A leucine on a short helix, flanked by charged side chains, marked the site where this antibody Fv met the purine-binding chemotaxis protein CheW from Calditrichota.

Target: MKRNEQEWMELTIFQVADVSCAMDILNIKEIIKHLEITRVHNAPPYIRGVASLRGEIITVVDVREKFGFDPIPLNEDMRIIVTSYRGENTGLLVDRVLDVHMVDVDAMEPLASNINGINRDFFSGIYKMESGLAAVLNTEALLQGDSKLNEHVR

Starting Fv: VH: QVQLLESGGGLVQPGRSLRLSCAASGFTLNSLASHWVRQPPGKGLEWVSGSRIIGDSTVYADSVKGRFTISRDSAKNSLHLQMNSLRVEDTALYYCAKDDNGDEPWNVRRRGLAIWGQGTMVTVSS VL: AIRMTQSPSSLSASVGDRVTITCRASQSIRFFLNWYQQKPGKAPNLLIYAADSLQSGVPSRFSGSGSGTDFTLTISSLQPEDFATYYCQQNYNDPLTFGGGTKVEIK

The structures were predicted, and each effect came from comparing modelled interfaces rather than from measurement. HC and LC mark the antibody's heavy and light chains, each numbered sequentially; unprefixed residues belong to CheW.

Trial 1 made HC R110→Y/LC Y92→N. The arginine had no steady partner, while the tyrosine lay against that leucine, L26. Computed binding fell sharply, and the complex could not be placed reliably. Removing a ring from L26 may have contributed.

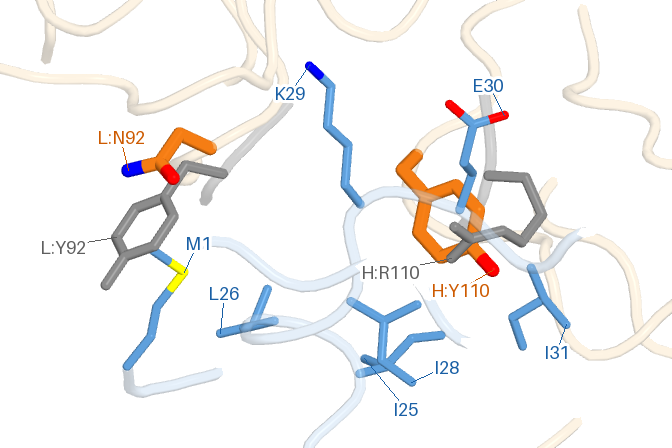
HC R110→Y/LC Y92→N near target I25, L26 and I28, with old side chains gray, new ones orange and target residues blue. Each close-up shows one of several predicted models, with close polar atoms joined by dashes; the discussion ignores those that don't recur across predictions.

In trial 2, HC D103→M/HC E104→G replaced an aspartate grazing K33 and a glutamate salt-bridged to K33 and R79. The pair was predicted to diminish binding greatly. No dependable pose emerged, perhaps because this basic patch had lost its acidic partners.

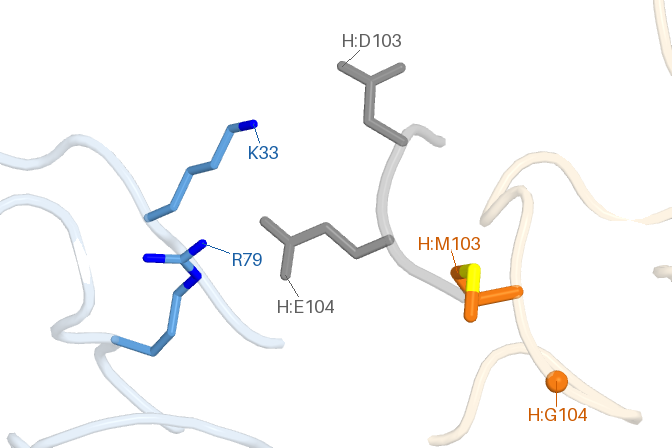
HC D103→M/HC E104→G overlaid on the parent's pose, with target K33 and R79.

Trial 3 tried LC F31→L/LC Y92→F, changing the ring that rested on I28, K29 and S84 and the one on L26. Computed binding dropped steeply, with no trustworthy pose. Both replacements were hydrophobic, suggesting that shape or the tyrosine hydroxyl mattered too.

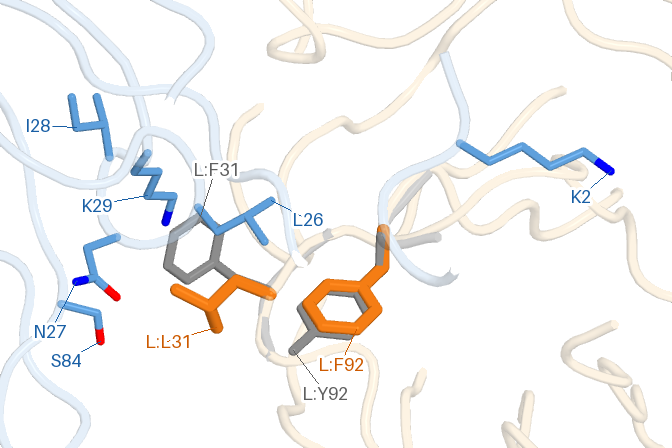
LC F31→L/LC Y92→F with target L26, I28, K29 and S84.

Trial 4 combined HC G55→Q/LC Y49→F. The glycine brushed M102, and the framework tyrosine hydrogen-bonded to E30. Predicted binding held about level, so the parent stayed. The glutamine leaned on M102 and the phenylalanine on E30 and R54, possibly offsetting the lost hydrogen bond.

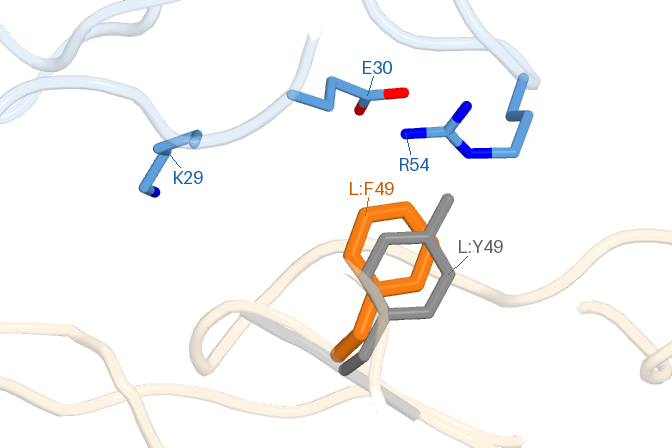
LC Y49→F with target K29, E30 and R54.

Trial 5 introduced HC S57→A/HC W106→D. The serine had no regular contact, but the CDR-H3 tryptophan covered I31, V97, L98 and D99. Computed binding went up, and this became the parent. The alanine stayed clear of CheW and the aspartate only skimmed V100. However, HC V108 left I25, settled against T12 and I31, and made a backbone hydrogen bond to T12. Shedding the bulky ring may have let the loop seat better on these strands, though neither mutation was tested alone.

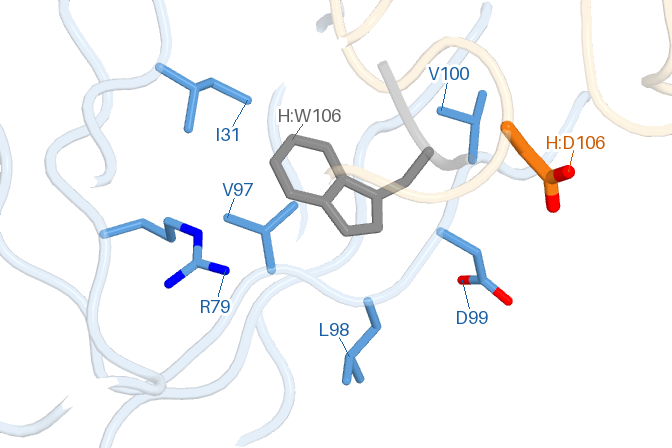
HC W106→D with target I31, V97, L98, D99 and V100.

In trial 6, HC I54→L/HC R110→D altered an isoleucine on V100 and M102 and an arginine that now bridged to E10 and lay along I25 and L26. This was predicted to diminish binding. The pose shifted: the leucine met E10 and V100, the aspartate found no partner, and HC V108 lost T12 and V97. An acid was probably a poor substitute near E10.

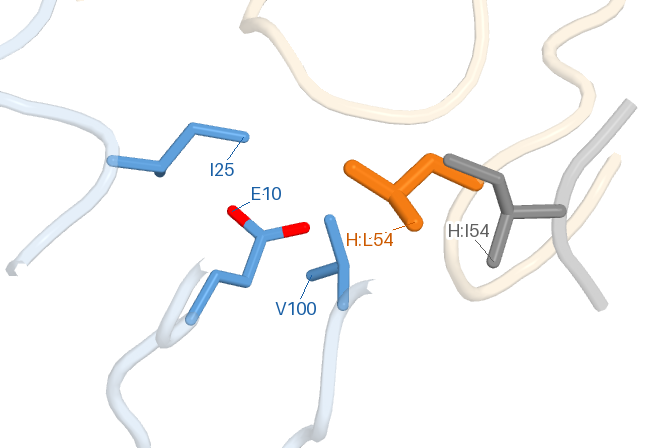
HC I54→L with target E10, I25 and V100, the parent overlaid on the new pose.

Trial 7 paired HC D106→I/LC A50→D, where the aspartate had skimmed V100 and the alanine sat against K29. Down went computed binding, by a wide margin, and the pose became uncertain. An acid beside a lysine looks attractive, but there may have been too little room.

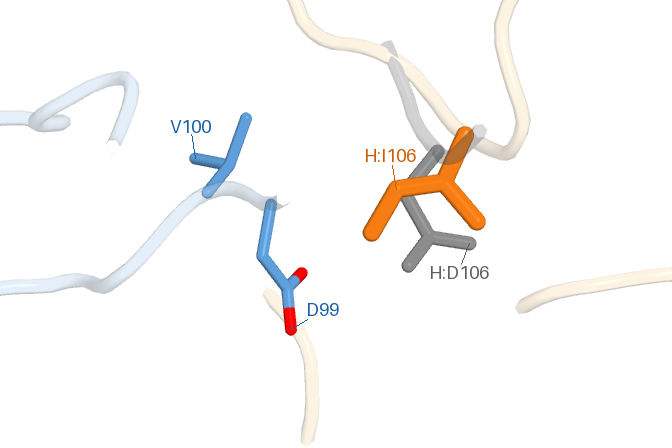
HC D106→I with target D99 and V100.

For trial 8, HC D103→Y/LC Y49→R removed the light touch on K33 and the hydrogen bond to E30. The prediction was greatly diminished binding, without a reliable pose. Both mutations made the Fv more positive near K29, K33 and R54, which could have been unfavorable.

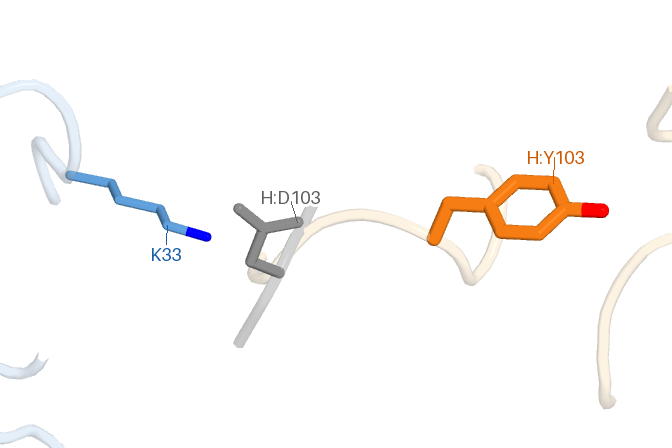
HC D103→Y overlaid on the parent's pose, with target K33.

Trial 9, LC F32→M/LC Y92→Q, replaced both rings on L26. Computed binding went down. The methionine kept that contact, but the glutamine hardly reached it, and LC R30 lost a hydrogen bond to the L26 backbone. Thinner cover over the leucine was a plausible cause.

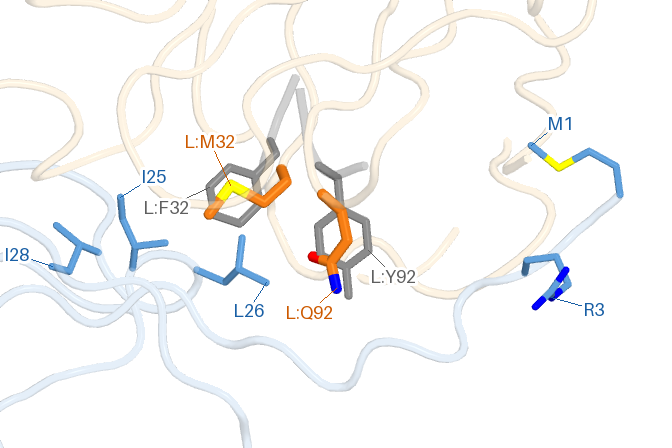
LC F32→M/LC Y92→Q with target I25, L26 and I28.

Trial 10 made LC F32→L/LC S53→L, changing a ring on L26 and a serine hydrogen-bonded to R54. The pair was predicted to boost binding greatly and became the parent. LC L32 still met L26, while LC L53 nestled against K29 and the target's own L53. LC R30 traded its backbone hydrogen bond for a salt bridge to D24, HC R111 bridged to E30, and HC R109 reached I28. Burying the lysine's carbon stem and the target leucine probably helped, although the credit could not be divided between the mutations.

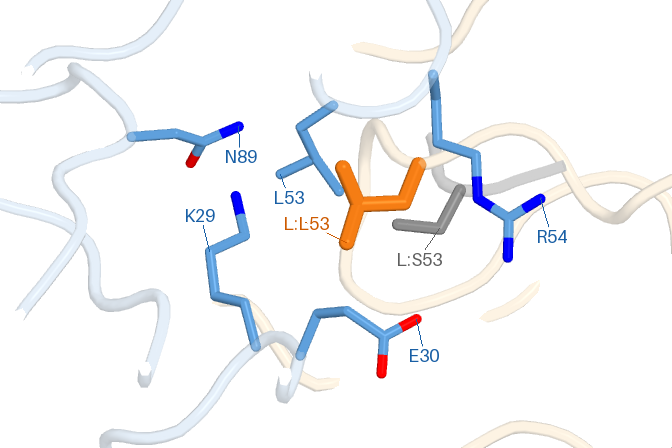
LC S53→L with target K29, E30, L53 and R54.

In trial 11, HC E104→W/LC D52→S replaced a glutamate that no longer had a steady partner and an aspartate salt-bridged to K29. Computed binding declined sharply. The tryptophan touched I31, R79 and V97, but the serine scarcely met K29, and HC V108 no longer rested on T12. The added surface apparently could not repay those losses.

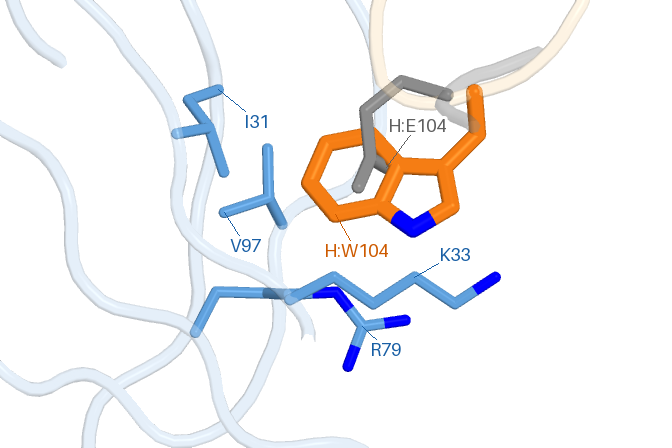
HC E104→W with target I31, K33, R79 and V97.

Trial 12, HC D106→E/LC N93→K, involved two residues without lasting contacts. Predicted binding was essentially unchanged, and the parent was kept. The glutamate just brushed L98 and the lysine engaged nothing, consistent with peripheral positions.

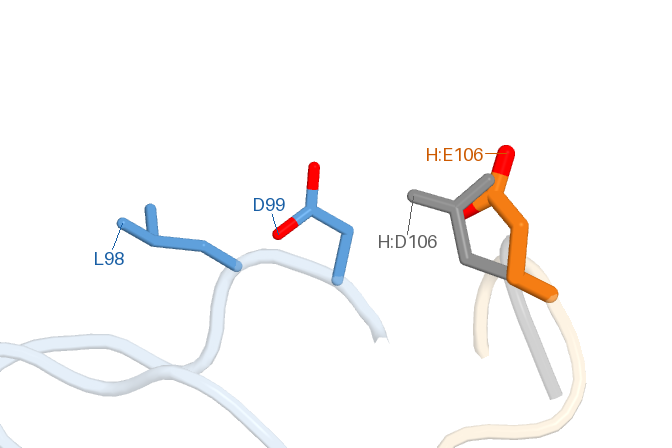
HC D106→E with target L98 and D99.

Trial 13 tried HC R110→L/LC L53→M, altering the arginine on E10, I25 and L26 and the leucine on K29 and target L53. This was predicted to diminish binding severely. The methionine kept the same partners, whereas HC L110 touched I25 and I28 with no salt bridge, and HC V108 lost T12 and I31. The arginine's link to E10 may have been steadying the loop.

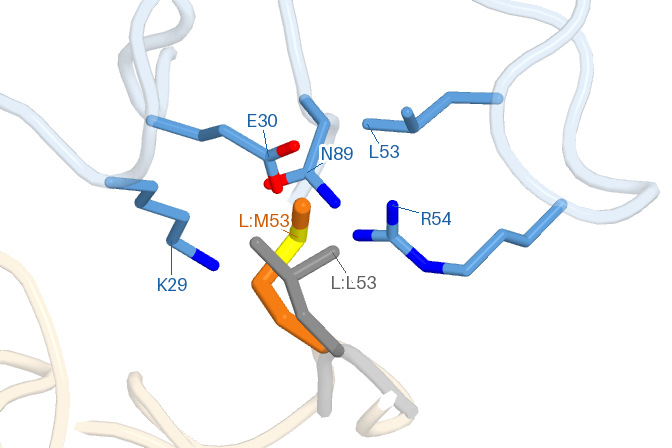
LC L53→M with target K29, E30, L53 and R54.

Trial 14 brought HC N107→W/LC A50→Y. The asparagine grazed I25 and V100, and the alanine touched K29 and hydrogen-bonded to it through the backbone. Computed binding went far down. The tyrosine preserved those interactions, but the tryptophan found no partner and HC V108 lost T12 and V97. Either large ring might have unseated CDR-H3.

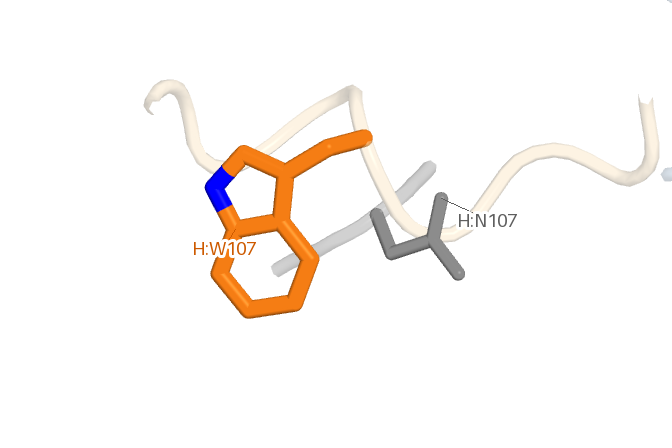
HC N107→W, with no target residue close enough to be drawn.

In trial 15, HC D103→N/LC F31→T changed the aspartate near K33 and the ring spanning N27, I28, K29 and S84. Computed binding fell steeply, leaving no credible pose. Threonine was probably too small to cover that patch, though the lost charge may also have counted.

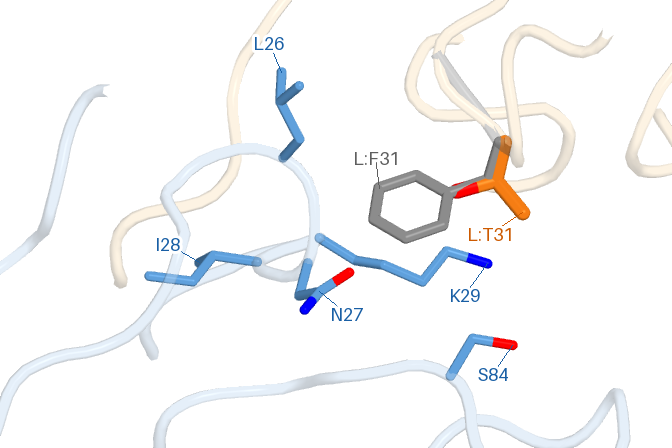
HC D103→N/LC F31→T overlaid on the parent's pose, with target N27, I28, K29 and S84.

The best design came from trial 10, carrying HC S57→A/HC W106→D/LC F32→L/LC S53→L. Its interface was modelled confidently, and its predicted binding was far above the start's.

Final Fv: VH: QVQLLESGGGLVQPGRSLRLSCAASGFTLNSLASHWVRQPPGKGLEWVSGSRIIGDATVYADSVKGRFTISRDSAKNSLHLQMNSLRVEDTALYYCAKDDNGDEPDNVRRRGLAIWGQGTMVTVSS VL: AIRMTQSPSSLSASVGDRVTITCRASQSIRFLLNWYQQKPGKAPNLLIYAADLLQSGVPSRFSGSGSGTDFTLTISSLQPEDFATYYCQQNYNDPLTFGGGTKVEIK

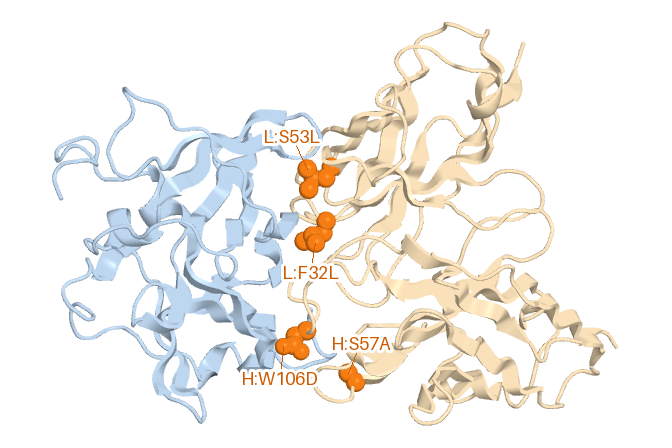
The final complex, with CheW pale blue, the Fv pale orange and side chains differing from the start as orange spheres.

Overall, the predictions favored hydrophobic cover ringed by matched charges. On the light chain, that meant LC L32 and LC Y92 on L26, the LC F31 ring across N27 to K29, and LC L53 on K29 and target L53. K29 was further held by a small LC A50 and an acidic LC D52. On the heavy chain, compact HC V108 sat on T12, I31 and V97, HC I54 covered V100 and M102, and an acid served at HC 106. Arginines answered the target's acids: HC R110 for E10, HC R109 and HC R111 for E30, and LC R30 for D24.

The predictions disfavored adding large rings to CDR-H3, loosening HC V108 from T12, and replacing HC R110, LC F31, LC A50 or LC Y92. Every variant lacking HC D103 also lost its pose, which that residue's faint contact did not explain. Because all mutations came in pairs, these single-position preferences remained inferences.